# Substitutions in a nanobody modelled against a P4Ha_N domain-containing protein

The target, a P4Ha_N domain-containing protein from Rhabditida: MIITVDKPLVQEDLTGAAIGLLRLQDTYRLDTKDLADGRIYNDQGNYTFTAGDCFEVGKAAYHDGDYYHTIMWMEEAKRRLEEEEVPTASISEILEYLSFSLYKQGNLKHALKFVEELYRIG

The starting nanobody (VHH): QVKLQESGGGLVQPGGSLRLSCASSVPISSLNIMGWYRQAPGKQRELVAGILSNGKTDYADSVKGRFTISRDDAKNTVFLQMNSLTTEDTAVYYCNALSFRGIGIRGYWGQGTQVTVSS

Here is the predicted structure of the unmutated complex.
Amino acid sequence: MIITVDKPLVQEDLTGAAIGLLRLQDTYRLDTKDLADGRIYNDQGNYTFTAGDCFEVGKAAYHDGDYYHTIMWMEEAKRRLEEEEVPTASISEILEYLSFSLYKQGNLKHALKFVEELYRIG
Amino acid sequence: QVKLQESGGGLVQPGGSLRLSCASSVPISSLNIMGWYRQAPGKQRELVAGILSNGKTDYADSVKGRFTISRDDAKNTVFLQMNSLTTEDTAVYYCNALSFRGIGIRGYWGQGTQVTVSS
């Protein structure tokens, strides 16, 4: 899929594209940051993901029960959000997905790290 | 409505020990994560220790090896055993419980109990 958000899409199209990307990522063990930069192996695409785009991919992974990729894409969303002048995603929502997904993986230390960050924001 | 009640705080000399207790109004087996936080004067509240329902624990680096979190599901109580206390451990200690509703997080706090480590 290469998630392209260069035109308005219905939510079902965006979700399907995200699931396809996640299947490709899992099959070929592709790096999350590279995919978000529009890179598949050595090929550079002509689109770079926003924090919101990464968040939507992470949400698709979450709904598929894939907590591993949920964490990877939500961390990337969080990183990109820090660089955005106009936010495309919600930091509190990202932290909620991170906290819960890490908890589900049994990673108490990192789940509590993001919970602590949530407490500081609220 | 989860209510948490801390006890066991007080004044202790450096090198001493204290045991904090946190009683819950609901079965602690129904809460996803229980933990202890502390806040020293002029500082941000910080995580001290956490424990899962399966007994897995985590500790802040500053307390590893000196503090032990534990749970007694039959008593609906979580404990913090604090050994080898130093003046840097002086703080109000808060019990915390987390309940997940999907990705939604519900946090519950006790009122806090003062721990003072002083000569």

Every structure and outcome described here was computed, not measured. Residues are numbered sequentially along each chain, not by an antibody scheme.

The site was a largely helical surface where the target's aromatic Tyr62, Tyr97, Phe100, Tyr103 and Tyr119 and aliphatic Leu108, Leu112 and Val115 lay among the charged Glu96, Lys109 and Glu116. The starting nanobody covered the target's Tyr103 and Leu108 with CDR1 and CDR2, reached the other aromatics with CDR3, and added framework contacts. It served as the initial lead, and each variant was built from and compared with the current lead.

## G50W + L98F

This variant scored far below the starting design. The binder's Gly50 (CDR2) had grazed the target's Leu108 and Leu112, while its Leu98 (CDR3) had rested on Val115. Aromatic rings may have crowded these spots, but no reliable pose emerged to show it.

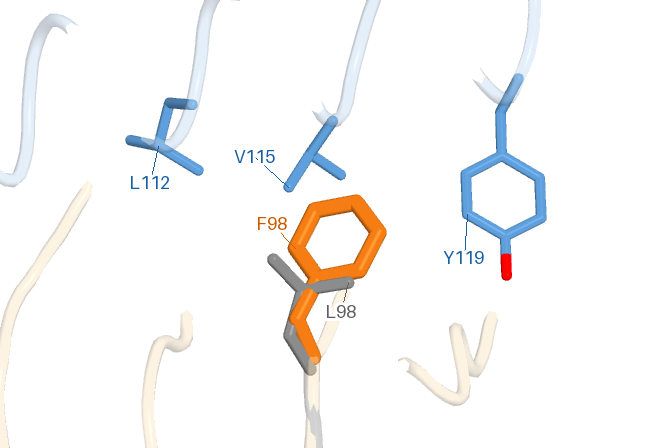
L98F beside target Leu112, Val115 and Tyr119, with the old side chain gray, the new one orange and target residues blue. Dashes in these pictures mark polar contacts in a single prediction; some don't hold up in repeat predictions, and the text doesn't count them.

## F100R + G102W + I105L

With these CDR3 substitutions, the nanobody was predicted to bind more weakly. Its Phe100 had lain against the target's Phe100 and Tyr103, and its Ile105 against Glu96. The variant docked elsewhere: Arg100 formed a salt bridge with target Asp53, Leu105 met Leu14 and Phe49, and Trp102 found no steady partner. Arginine was probably a poor match for the original aromatic patch.

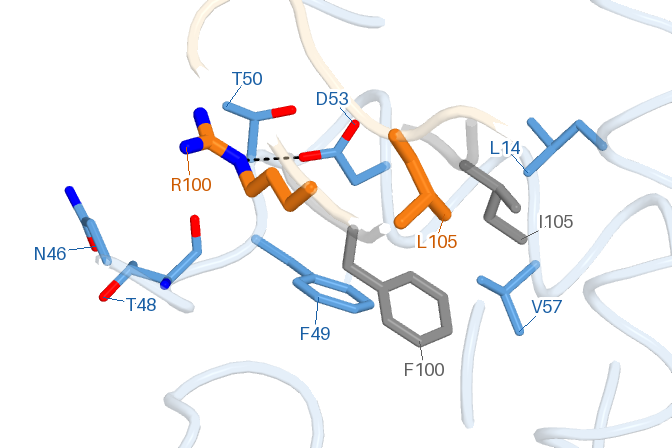
F100R and I105L near target Leu14, Thr48, Phe49 and Asp53, with the old binder overlaid on the new pose.

## N32D + I103P + I105P

The calculation strongly disfavored this combination and produced no dependable complex. The binder's Asn32 (CDR1) had hydrogen-bonded to target Tyr103, and its Ile103 had nestled against Tyr62, Tyr97 and Phe100. Proline restricts the backbone, so introducing it twice may have bent CDR3 away from the target.

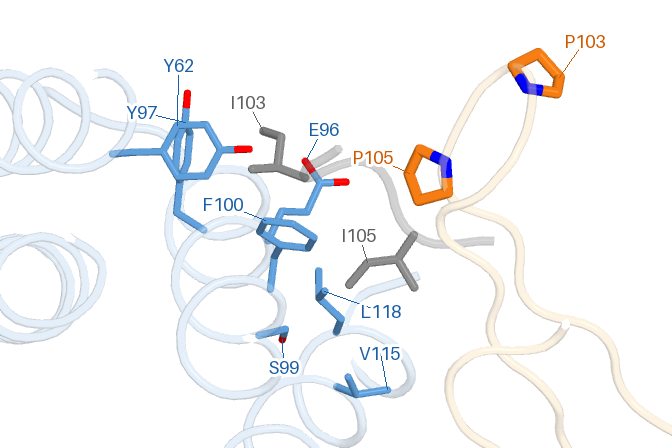
I103P and I105P on the earlier design's pose, near target Tyr62, Glu96, Tyr97 and Phe100.

## Y59N + F100L

Binding was predicted to be much weaker, and the pose became uncertain. The binder's Tyr59 (CDR2) had only brushed target Lys109, whereas its Phe100 had met aromatic partners. Leucine keeps the hydrophobicity but lacks the flat ring, which may have mattered, although Y59N could also have contributed.

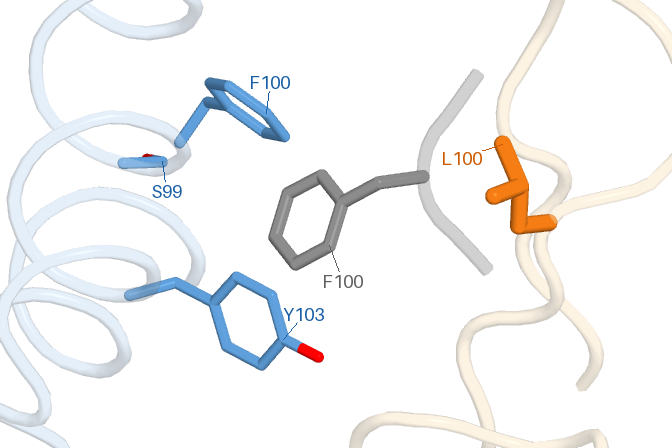
F100L on the earlier design's pose, beside target Ser99, Phe100 and Tyr103.

## N96P + F100Y + I103D

These substitutions were computed to be highly unfavorable, leaving no credible pose. Proline could not reproduce the hydrogen bond from binder Asn96 (CDR3) to target Tyr119. The others brought a hydroxyl and a charge to positions that had faced aromatic rings, where shedding water would probably be costly.

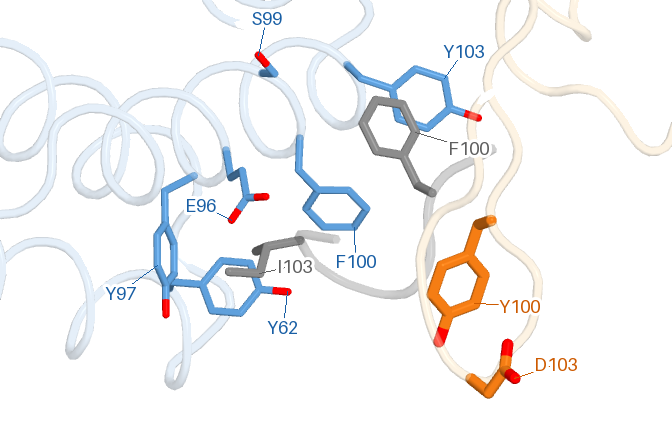
F100Y and I103D on the earlier design's pose, near target Tyr62, Tyr97, Phe100 and Tyr103.

## L52Y + G102L

The variant fell far below the current lead. The binder's Leu52 (CDR2) had fitted against target Tyr103 and Leu108, while its Gly102 had skimmed Tyr62 and Phe100. Extra bulk or lost loop flexibility may have been responsible, but the complex was too uncertain to tell.

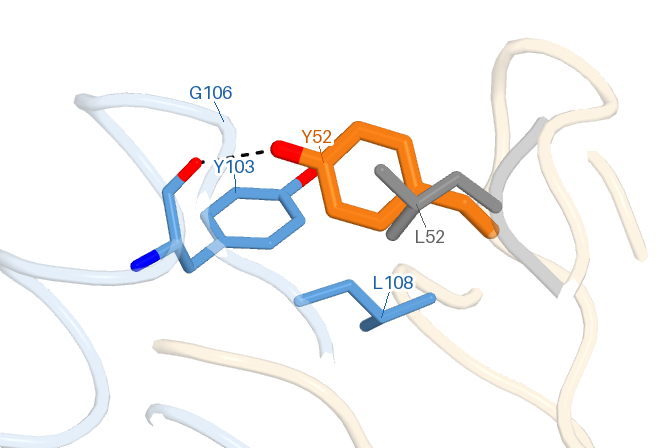
L52Y beside target Tyr103, Gly106 and Leu108.

## T57P + D58G + Y59F

Rewriting this CDR2 stretch was heavily disfavored, and the nanobody found no convincing placement. Its Asp58 had leaned on target Leu108 and formed a salt bridge with Lys109, while its neighbors made only glancing contact. Besides removing that side chain, adjacent proline and glycine could have distorted the backbone.

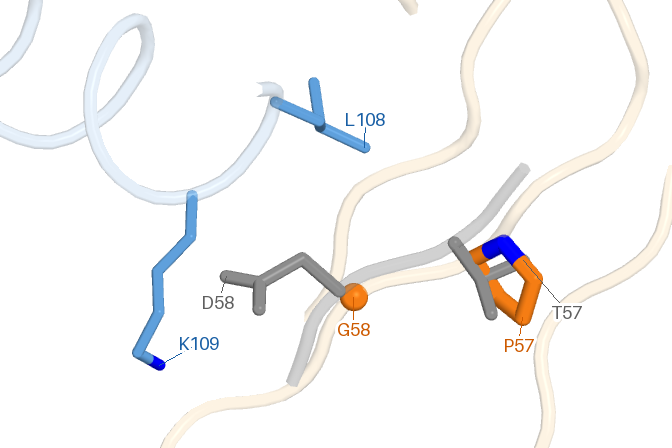
T57P and D58G on the earlier design's pose, near target Leu108 and Lys109.

## G55N + G107L

This variant was predicted to bind much more tightly and became the current lead. The binder's Gly107 (CDR3) had scarcely reached target Tyr119, whereas Leu107 packed against the ring. Position 55 (CDR2) had no steady contact before or after, so the added hydrophobic surface was the likelier cause, though it was not tested alone.

Nearby contacts also shifted. The binder's framework Tyr37 left Tyr119 and hydrogen-bonded to Glu116, and its Phe100 gained contact with Ser99. Hydrogen bonds from binder Asn96 to Tyr119 and from the Leu47 backbone to Glu116 disappeared.

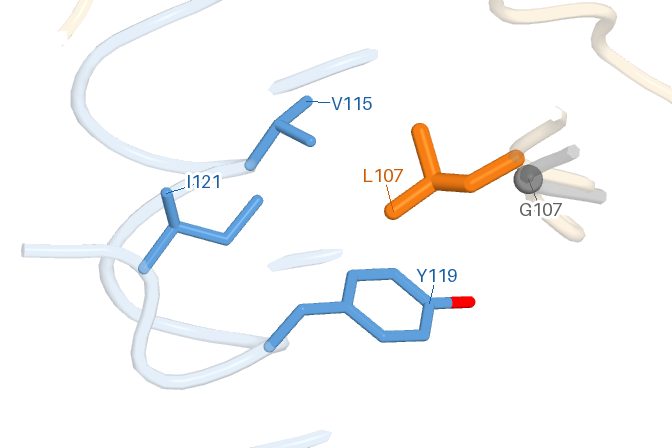
G107L beside target Val115, Tyr119 and Ile121.

## G50M + L52P

The modelled interface deteriorated sharply. The binder's Met50 reached target Leu108, Lys109 and Leu112, but its Pro52 kept only Leu108 and lost Tyr103. Binder Lys56 also lost its hydrogen bond to the backbone of target Gly106, and the packing of Asp58 on Leu108 and Tyr37 on Glu116 was lost too. The new contacts apparently could not repay this wider disturbance.

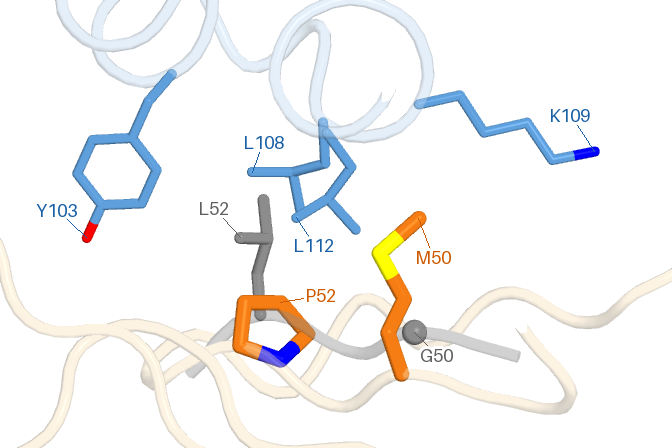
G50M and L52P near target Tyr103, Leu108, Lys109 and Leu112.

## I33V + I105L + L107S

Much weaker binding was predicted for this variant. In the lead, binder Ile33 (CDR1) had spanned target Tyr103, Leu108 and Leu112, while Ile105 and Leu107 both lay against Tyr119. The nanobody now moved: Val33 made only faint contacts, Ser107 met target Leu14, and Leu105 again settled by Phe49 and Asp53. Trimming hydrophobic side chains may have loosened the original site, although I105L was common to both relocated variants.

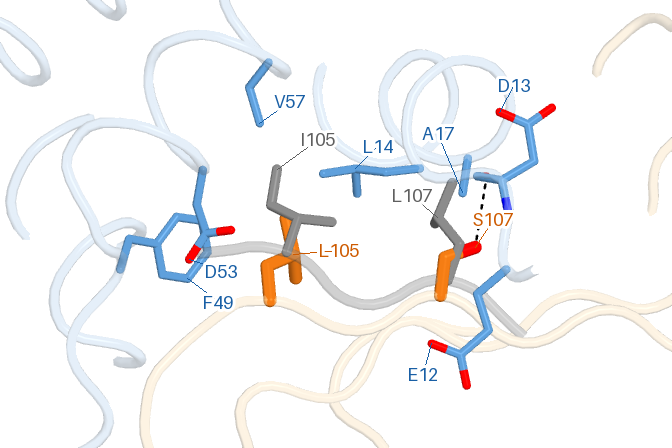
I105L and L107S near target Leu14, Phe49 and Asp53, with the old binder overlaid on the new pose.

## G50L + F100Y

This pair scored far below the current lead and yielded no trustworthy pose. Leucine added bulk at binder position 50, close to target Leu108, and tyrosine added a hydroxyl to the ring facing Ser99, Phe100 and Tyr103. Both positions had been changed in other disfavored variants, so neither could be singled out.

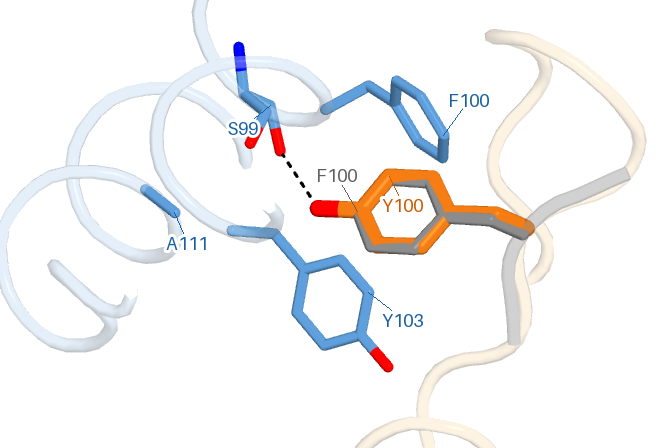
F100Y beside target Ser99, Phe100, Tyr103 and Ala111.

## L52G + K56R + L98P

The outcome was computed to be very unfavorable, with no well-defined complex. Glycine removed the binder side chain that had covered target Tyr103 and Leu108, proline replaced the one on Val115, and arginine altered the hydrogen-bond donor to Gly106. Lost hydrophobic packing was a plausible cause.

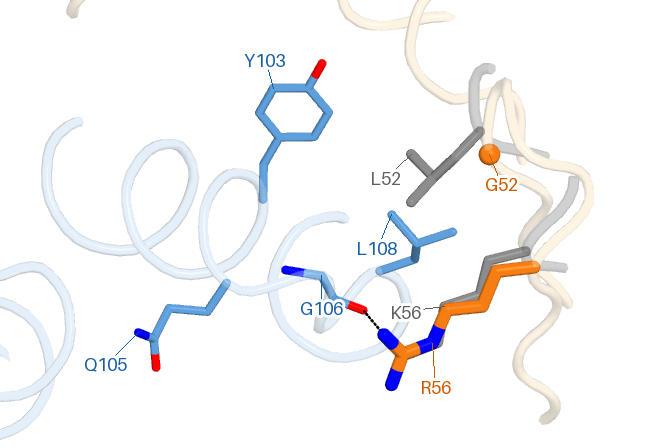
L52G and K56R near target Tyr103, Gly106 and Leu108.

## N32D + K56Q + G104R

The calculation favored this variant, which replaced the current lead. The binder's Asp32 preserved the hydrogen bond and packing with target Tyr103, and its Gln56 still bonded to the Gly106 backbone. In CDR3, Gly104 had hardly touched target Glu96, but Arg104 lay along it and formed a salt bridge. This charge pairing was the most evident explanation, though not an isolated one. The tolerance of N32D here also suggested that the prolines had caused the earlier loss.

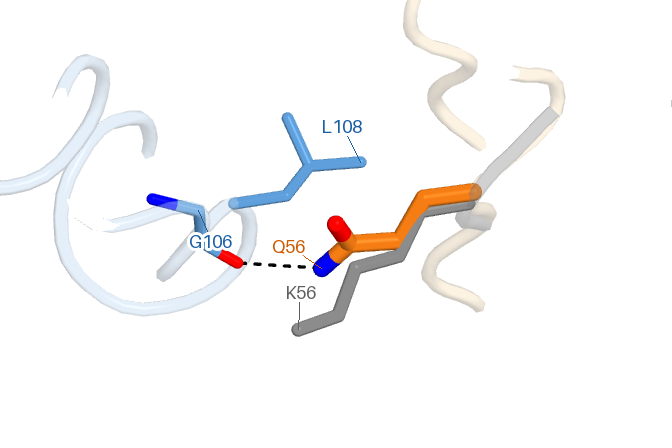
K56Q beside target Gly106 and Leu108.

## T57A + D58T

This variant scored about level with the current lead, which was retained. The binder's Ala57 brushed target Leu108 as threonine had. Its Thr58 gave up the salt bridge but still packed against Leu108 and Lys109, suggesting that packing and backbone shape mattered more here than charge.

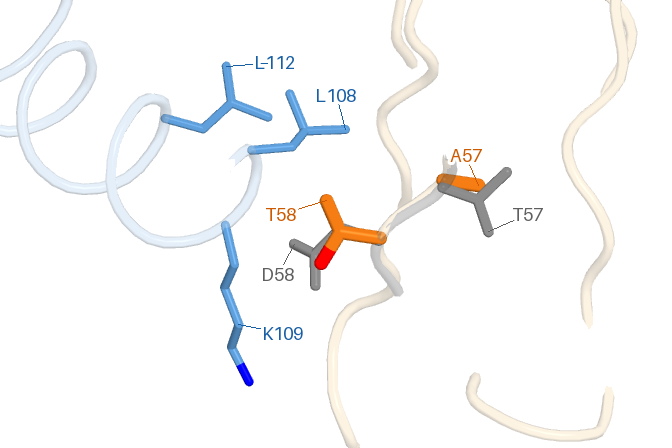
T57A and D58T near target Leu108, Lys109 and Leu112.

## D32E + D58P

Predicted binding weakened greatly, and no pose could be assigned with confidence. Glutamate lengthened the binder side chain that had hydrogen-bonded to target Tyr103, while proline constrained the backbone beside Leu108 and Lys109. Since Thr58 had been tolerated, altered geometry seemed a better explanation than the missing salt bridge.

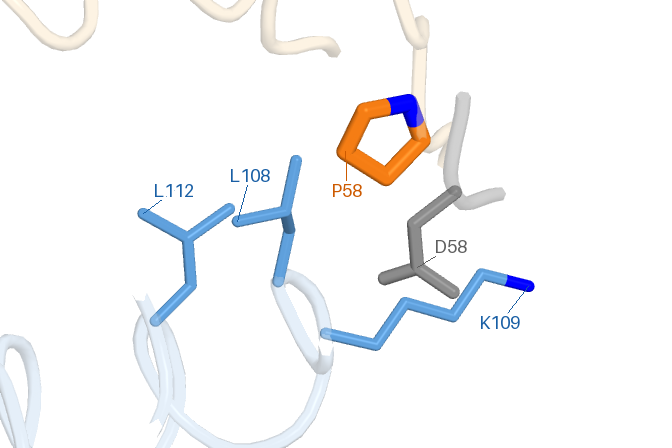
D58P near target Leu108, Lys109 and Leu112.

## The resulting design

The best design carried N32D + G55N + K56Q + G104R + G107L. It scored far above the starting nanobody, and its interface was predicted with confidence.

Its sequence: QVKLQESGGGLVQPGGSLRLSCASSVPISSLDIMGWYRQAPGKQRELVAGILSNNQTDYADSVKGRFTISRDDAKNTVFLQMNSLTTEDTAVYYCNALSFRGIRIRLYWGQGTQVTVSS

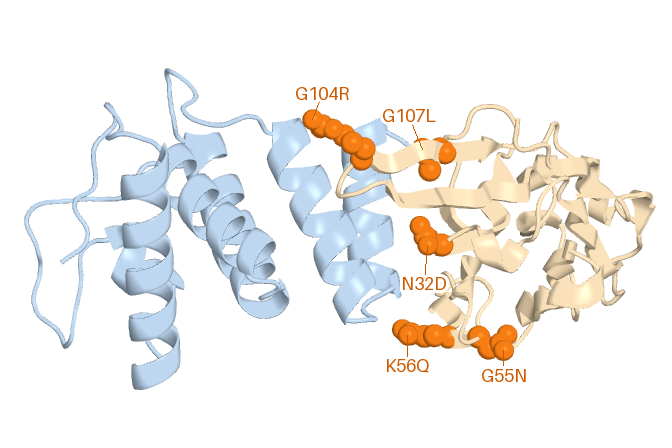
The whole final complex, with the target pale blue, the binder pale orange and side chains that differ from the start as orange spheres.

## What the predictions favor

The predictions favored hydrophobic coverage of the target's helices: binder Ile33 and Leu52 on Tyr103 and Leu108, Leu47 on Leu112, Leu98 on Val115, Phe100 and Ile103 on the aromatic patch around target Phe100, and Ile105 and Leu107 on Tyr119. Around this core, they favored a positive binder residue 104 opposite Glu96, a short polar residue 32 at Tyr103, a hydrogen-bond donor at 56 for Gly106, and Tyr37 against Glu116. Binder position 58 accepted aspartate or threonine.

Both gains included replacing a CDR3 glycine with a side chain that engaged an adjacent target residue. Glycine was not a general invitation, however, since every variant enlarging binder Gly50 or Gly102 was disfavored. So was every variant that introduced proline, replaced Phe100 or Leu52, or shrank a hydrophobic anchor. Because substitutions were always combined, these are patterns to avoid rather than verdicts on single residues.